A minibinder against a DUF3717 domain-containing protein

The target was a DUF3717 domain-containing protein from Burkholderiaceae, and the binder had 86 residues. All structures and binding outcomes here come from computer prediction, and none was measured.

Target sequence: MTVYTIEQVEAAINYWRVHDATGEDAALCASARVLADVYGLMIYHHASSVSAGTFTAEQLRAVEVGLTQAAQSSGH

Starting binder sequence: QNKLKKNLSESVKEIIDLIEEWAESGSLGRFVKRPLYNLSEEELEELLDVLEDLAEKSANSPKSAKYYRDLIEIVEIILEYFKKNQ

Here is the predicted structure of the unmutated complex.
Amino acid sequence: MTVYTIEQVEAAINYWRVHDATGEDAALCASARVLADVYGLMIYHHASSVSAGTFTAEQLRAVEVGLTQAAQSSGH
Amino acid sequence: QNKLKKNLSESVKEIIDLIEEWAESGSLGRFVKRPLYNLSEEELEELLDVLEDLAEKSANSPKSAKYYRDLIEIVEIILEYFKKNQ
Repeated sequence: MTVYTIEQVEAAINYWRVHDATGEDAALCASARVLADVYGLMIYHHASSVSAGTFTAEQLRAVEVGLTQAAQSSGH
Repeated sequence: QNKLKKNLSESVKEIIDLIEEWAESGSLGRFVKRPLYNLSEEELEELLDVLEDLAEKSANSPKSAKYYRDLIEIVEIILEYFKKNQ
């Protein structure tokens, strides 16, 4: 069971904010918004971590892409 | 005691100072660094009001305005949980 820290969720949100910085008519793009839902619930509950088992498929994809991209530059 | 009374004002003020500094610098990946955990529902509403004002004042700086609007959306999500669970 994968567990993400609140710092990891925050880092993924920040990746998507930068990645989709063109910002059309919403403040957060779709991927950032679905993770902001996770982040807000964690803040409300004072949770420092969250289980991936609670994520929707879109939340899981958003956090995995965001962390992979945020943690390292491309490739190899 | 007086820290609790001042925490309402001081905590929000400190968060706003950090947010303004980071919005101007365009710091990548920096949301509010002070613990949002410790803000009450009333303090979060106060923060939201200030963020809305900051977004308006930043109309000629699209990067800053987006930063504030992103934070507004996050604070609104937190407030929805408070409202839903009252």

The starting design rested mainly on its helix 5. Along it, Asp70 and Glu73 formed salt bridges with target Arg17 and Arg33, while Ile74, Ile77, Ile78, Tyr81 and Phe82 lay against the target helix carrying Ala36, Tyr39, Gly40, Ile43 and Tyr44. Binder helix 3 placed Leu36 and Tyr37 on target Ile43, and the preceding loop reached target Asn14 and Val18. Each mutant was built on the running best and compared with it, and every swap was in the binder.

Mutant 1. Leu28Ile + Arg30Ser + Lys33Ser gave a predicted gain. Loop residue 28 left target Val18 to pack on target Arg17 and form a backbone hydrogen bond with target Asn14. Binder Gly26 also bonded to that arginine, while Phe31 lost touch with it. Neither serine made firm contact, but removing two long, positive side chains may have helped the loop settle. All three swaps were carried forward.

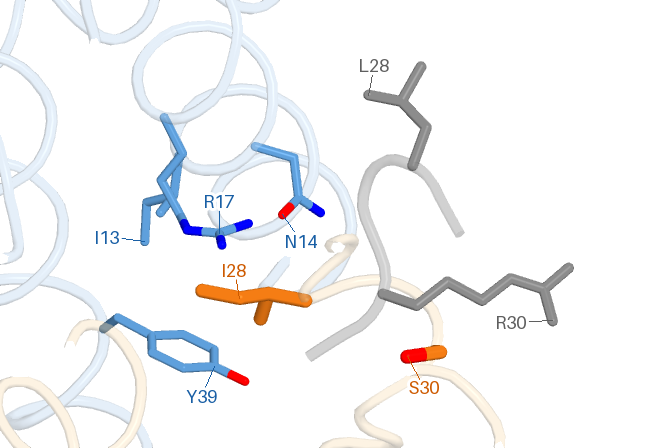
Leu28Ile and Arg30Ser near target Ile13, Asn14, Arg17 and Tyr39, with the old binder laid onto the new pose, old side chains gray, new ones orange and target residues blue. In every panel, a dashed line is a polar contact in that particular model; the description keeps to bonds found in a majority of the models.

Mutant 2. With Tyr37Gln + Asp70Trp + Ile77Gln, predicted binding was weaker. Gln37 kept target Ile43 and His46 but released Ile6 and Ala47. Trp70 spread onto target Ile13 and Tyr39 at the expense of the salt bridge, and Gln77 exchanged packing on target Arg33 and Ala36 for a hydrogen bond to Asp37. The new contacts apparently did not repay the old.

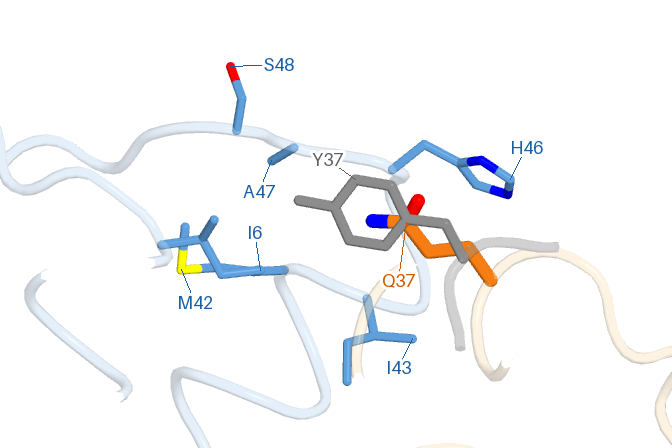
Tyr37Gln beside target Ile6, Ile43, His46 and Ala47.

Mutant 3. Phe31Arg + Ile77His was predicted to bind worse. Position 31 had no steady contact either way. His77 stayed on target Ala36 and bonded to Asp37, but left Arg33. A polar ring may suit this patch less than an aliphatic side chain, although losing Phe31 could also have disturbed the binder's own packing.

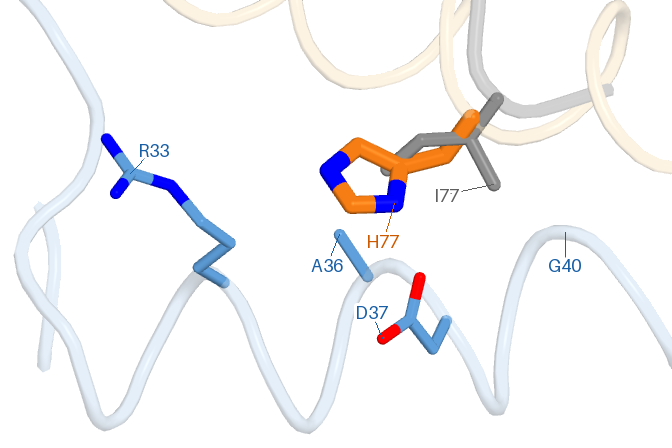
Ile77His among target Arg33, Ala36, Asp37 and Gly40.

Mutant 4. Gly29Ser + Ile78Lys brought a large predicted loss. Ile78 had covered target Gly40 and Ile43, whereas lysine lay on Ile43 and Tyr44. Glycine leaves a hollow on a helix surface, probably a poor place for a charged side chain. Ser29 only grazed the target, and may have restricted a loop that glycine had kept flexible.

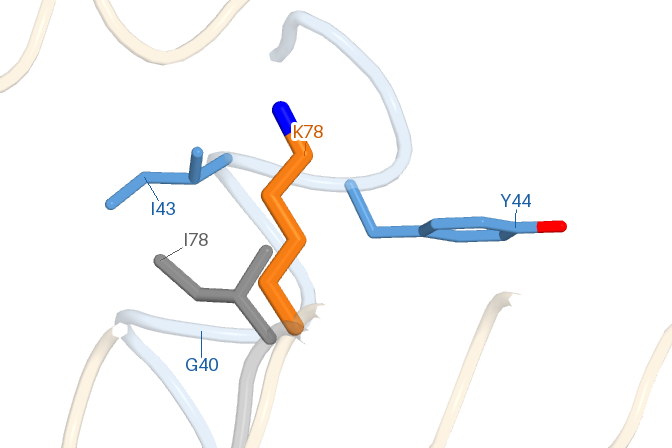
Ile78Lys beside target Gly40, Ile43 and Tyr44.

Mutant 5. Tyr37Phe + Asp70Glu + Phe82Gln left predicted binding about the same. Phe37 kept the tyrosine's packing but lost its hydrogen bond to the backbone of target Ala47. Glu70 preserved the salt bridge with target Arg17, and Gln82 still lay on target Tyr44. Most of the interface chemistry survived, and the running best stayed unchanged.

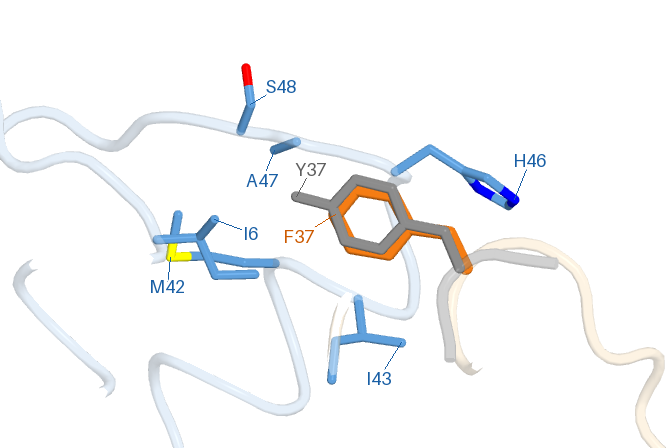
Tyr37Phe beside target Ile6, Ile43, His46 and Ala47.

Mutant 6. A predicted loss followed Ile28Met + Ser33Leu. Met28 reproduced the isoleucine's contacts, and Leu33 packed on target Glu10 and Tyr39, which serine had only brushed. However, binder Gly26 lost its bond to target Arg17, and Leu36 came off target Ile43. Extra bulk may have displaced these neighbours.

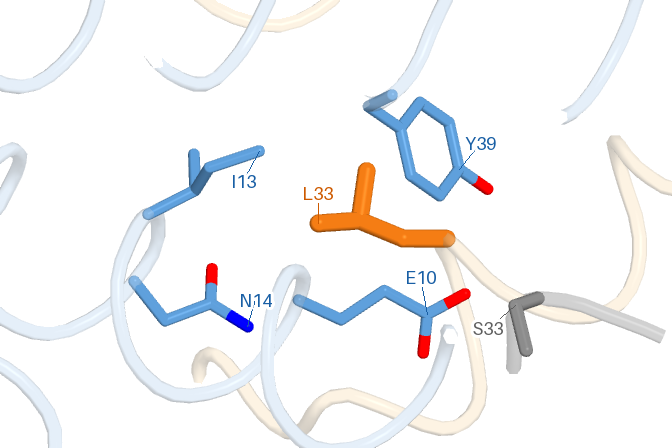
Ser33Leu near target Glu10, Ile13, Asn14 and Tyr39, with the old binder laid onto the new pose.

Mutant 7. Pro35Ala + Tyr37Lys was predicted to bind better. Lys37 retained packing on target Ile43 and His46 and the backbone bond to His46, while giving up Ile6 and Ala47. Position 35 made no steady contact, but alanine generally suits a helix better than proline, and nearby Ser33 now packed on target Ile43. Helix 3 may have seated better, though neither swap was tested alone. This became the running best.

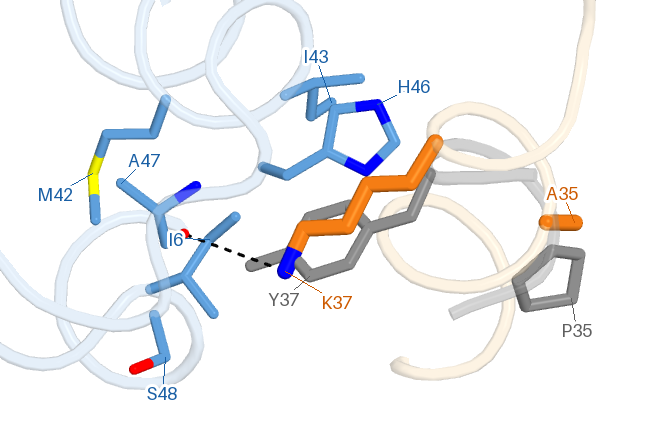
Tyr37Lys and Pro35Ala with target Ile6, Ile43, His46 and Ala47.

Mutant 8. Glu42Lys + Phe82Tyr made no real difference to predicted binding. The charge reversal in helix 4 involved no steady target contact, and Tyr82 lay on target Tyr44 as phenylalanine had. Binder Arg69 picked up target Ala26 without evident benefit, and neither swap was kept.

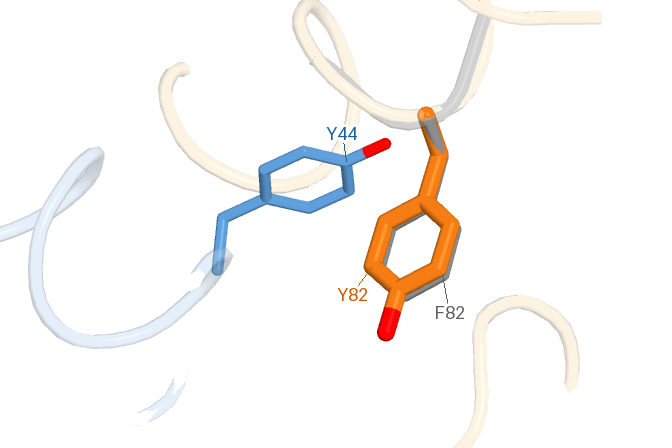
Phe82Tyr against target Tyr44.

Mutant 9. Predicted binding was weaker for Asp70Trp + Phe82Leu. Tryptophan added packing on target Ile13, Ala36 and Tyr39, but could not form the salt bridge with Arg17. Leu82 kept its contact with target Tyr44. Since position 82 had already tolerated other side chains, the missing charge pair was the likelier cause.

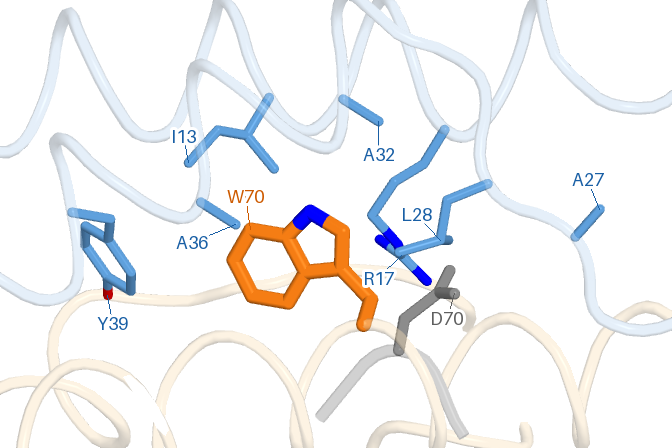
Asp70Trp among target Ile13, Arg17, Leu28, Ala36 and Tyr39.

Mutant 10. Glu73Phe + Tyr81Phe produced a predicted loss. Phe73 extended its packing from target Leu28 to Arg33 and Ala36, but removed a negative charge near that arginine. Phe81 held target Leu41 and Tyr44 while leaving Gly40. Either change could have outweighed the added hydrophobic contact.

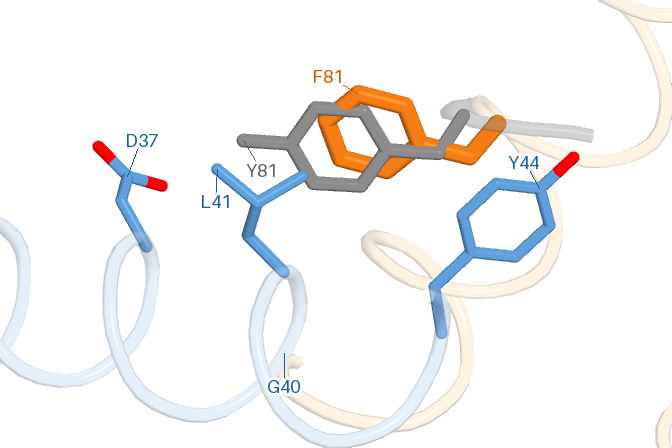
Tyr81Phe beside target Asp37, Gly40, Leu41 and Tyr44.

Mutant 11. Glu73Lys + Ile74Arg was predicted to bind far worse. The original residues had packed on target Leu28 and Tyr39, respectively, but the mutant could not be placed reliably, so its contacts were unknown. Plausibly, two positive charges were unwelcome on a partly hydrophobic surface flanked by target Arg17 and Arg33.

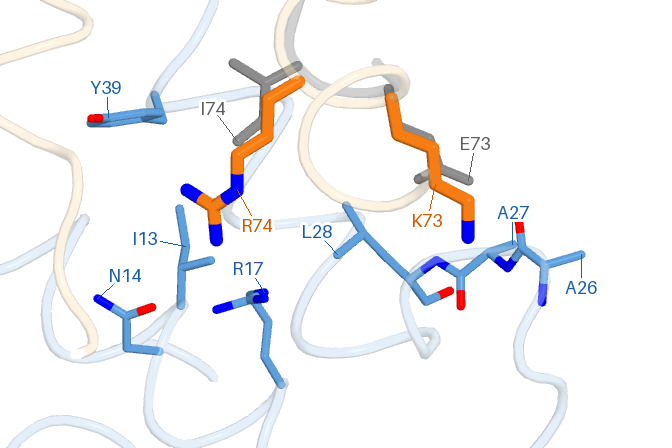
Glu73Lys and Ile74Arg laid onto the earlier design's pose, near target Arg17, Leu28 and Tyr39.

Mutant 12. For Ser30Lys + Asp70Trp, the predicted loss was large. Lys30, like serine, only skimmed target Glu10. Trp70 packed on target Ile13, Arg17 and Ala32 without a salt bridge, and both it and binder Glu73 lost target Leu28. This again suggested that a large ring was a poor substitute for the acid.

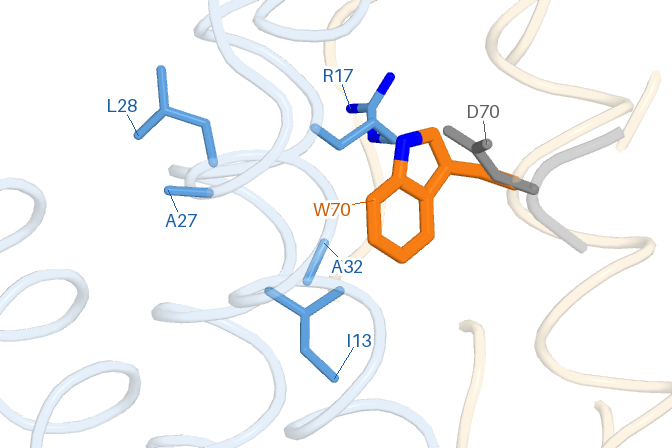
Asp70Trp among target Ile13, Arg17, Leu28 and Ala32.

Mutant 13. Asp70Tyr + Ile77His made predicted binding much weaker. Tyr70 touched target Ile13 and Arg17 but gave up the salt bridge and target Leu28. His77 again bonded to target Asp37 while leaving Arg33. Helix 5 had thus weakened its contact with both target arginines, which new hydrogen bonds elsewhere apparently could not offset.

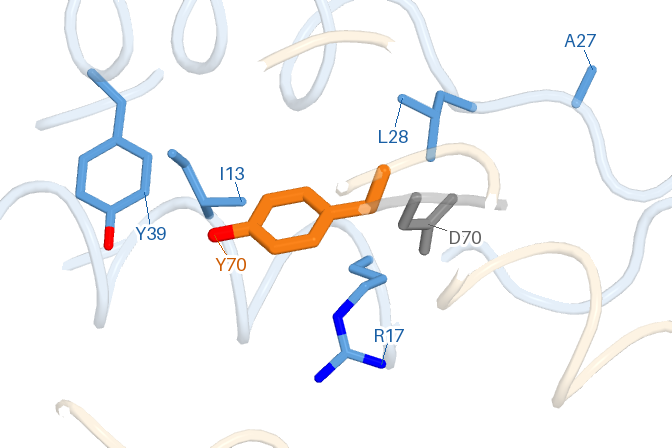
Asp70Tyr beside target Ile13, Arg17, Leu28 and Tyr39.

Mutant 14. Ser33Tyr + Ile78Tyr was predicted to bind worse. Both rings kept the old contacts and added more, Tyr33 with target Ala47 and Tyr78 with target Tyr44. Yet binder Lys37 lost its backbone bond to target His46, and Ile77 lost target Asp37. The larger side chains may have wedged the surfaces apart.

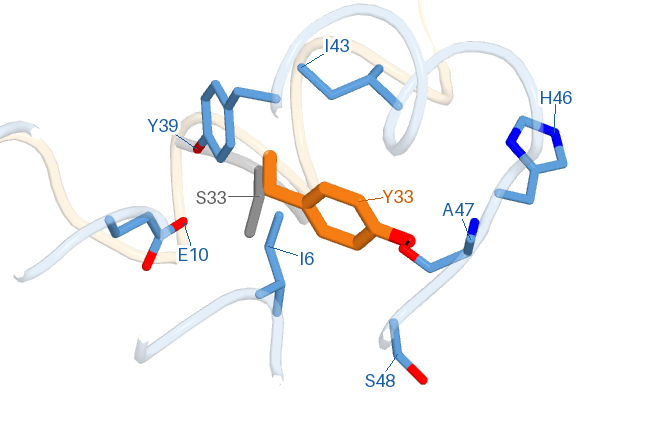
Ser33Tyr among target Ile6, Tyr39, Ile43, His46 and Ala47.

Mutant 15. With Gln1Ser + Ala65Phe, predicted binding was stronger. Ala65 had made no steady contact, whereas phenylalanine reached from helix 5 to Ala26 in a target loop, and binder Glu73 regained packing on target Arg33. Residue 1 stayed clear of the target, so the ring was the likelier contributor, widening the interface at its edge. Both swaps entered the running best.

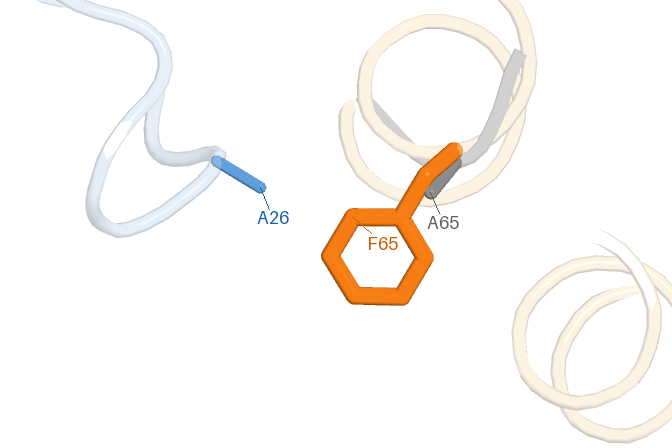
Ala65Phe beside target Ala26.

Mutant 16. Predicted binding was essentially unchanged by Phe65Tyr + Glu73Ser. Tyr65 still packed on target Ala26. Ser73 touched target Leu28 but lost the hydrogen bond to its backbone and the salt bridge with target Arg33. Those polar links seemed dispensable, unless tyrosine compensated for them. The swaps were not retained.

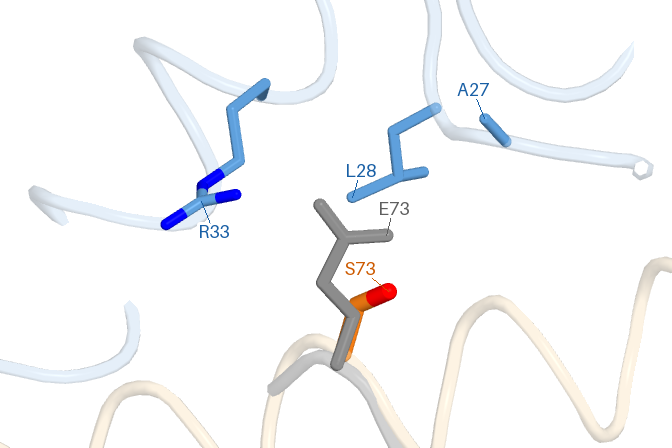
Glu73Ser near target Ala27, Leu28 and Arg33.

Mutant 17. Arg34Glu + Lys83Tyr gave neither a predicted gain nor a loss. These positions, in helices 3 and 5, had no steady target contact before or after, which probably explained why their charges mattered little. The running best stood.

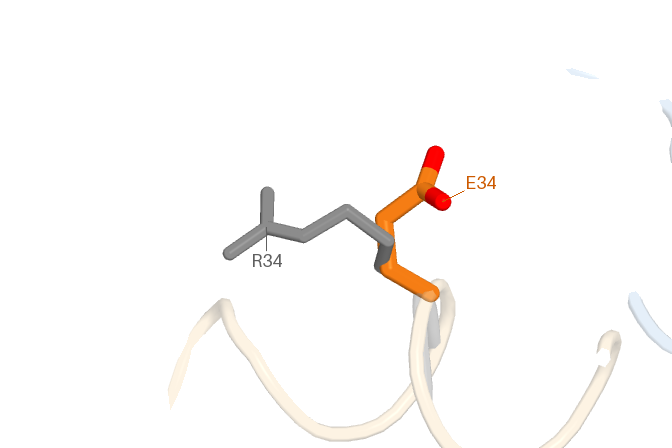
Arg34Glu, with no target residue close enough to be drawn.

Mutant 18. Ile28Leu + Leu36Thr led to a large predicted loss. Binder Leu28 kept target Arg17 and the backbone bond to Asn14, shifting its packing from Glu10 to Ile13 and Asn14. Thr36, shorter and more polar than leucine, scarcely reached target Ile43. That lost hydrophobic contact was a plausible cause, although the loop swap may have contributed.

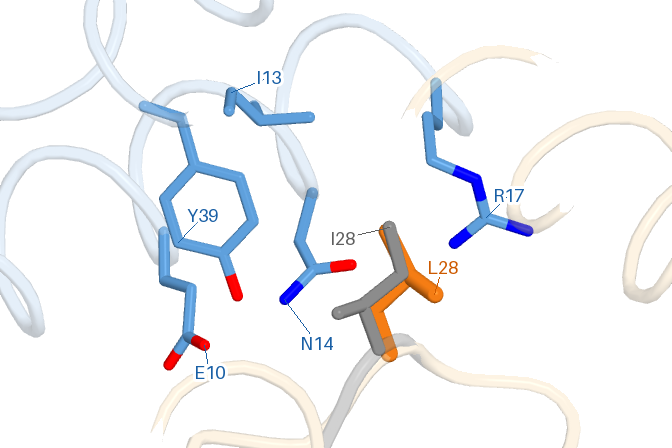
Ile28Leu among target Glu10, Ile13, Asn14, Arg17 and Tyr39.

The best design overall was mutant 15, carrying Gln1Ser + Leu28Ile + Arg30Ser + Lys33Ser + Pro35Ala + Tyr37Lys + Ala65Phe. It was predicted to bind far better than the starting design, with a confidently modelled interface.

Final binder sequence: SNKLKKNLSESVKEIIDLIEEWAESGSIGSFVSRALKNLSEEELEELLDVLEDLAEKSANSPKSFKYYRDLIEIVEIILEYFKKNQ

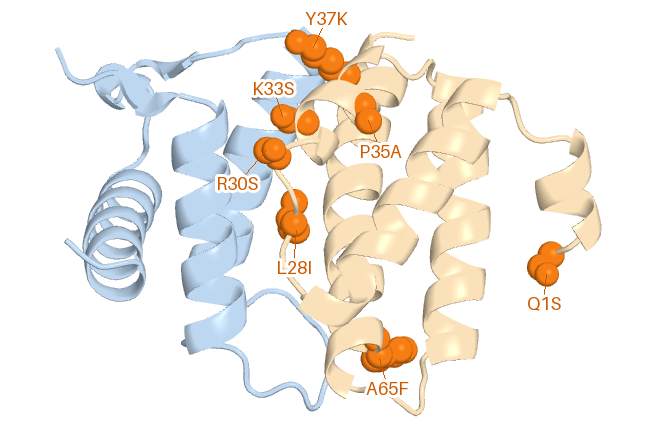
The final complex, with the target pale blue, the binder pale orange and side chains that differ from the start shown as orange spheres.

The swaps came in groups, so the preferences of single positions remain inferences. On helix 5, the predictions favored an acid at 70 against target Arg17, followed by compact hydrophobic residues at 74, 77 and 78 over target Tyr39, Ala36, Gly40 and Ile43. Tyr81 covered target Gly40, Leu41 and Tyr44, and an aromatic ring at 65 extended the interface to target Ala26. Position 73 accepted glutamate or serine, and 82 accepted phenylalanine, tyrosine or glutamine.

In the loop and helix 3, the predictions favored isoleucine at 28 beside target Asn14 and Arg17, small serines at 30 and 33, and leucine at 36 on target Ile43. Alanine at 35 was favored together with lysine at 37, whose backbone bonded to target His46.

They disfavored aromatic rings at 70, phenylalanine at 73 paired with phenylalanine at 81, positive charges at 73, 74 and 78, polar residues at 36 and 77, and bulk at 33 or 78. Added contacts tended to accompany a predicted gain when they left the salt bridge to target Arg17 and the close hydrophobic fit intact.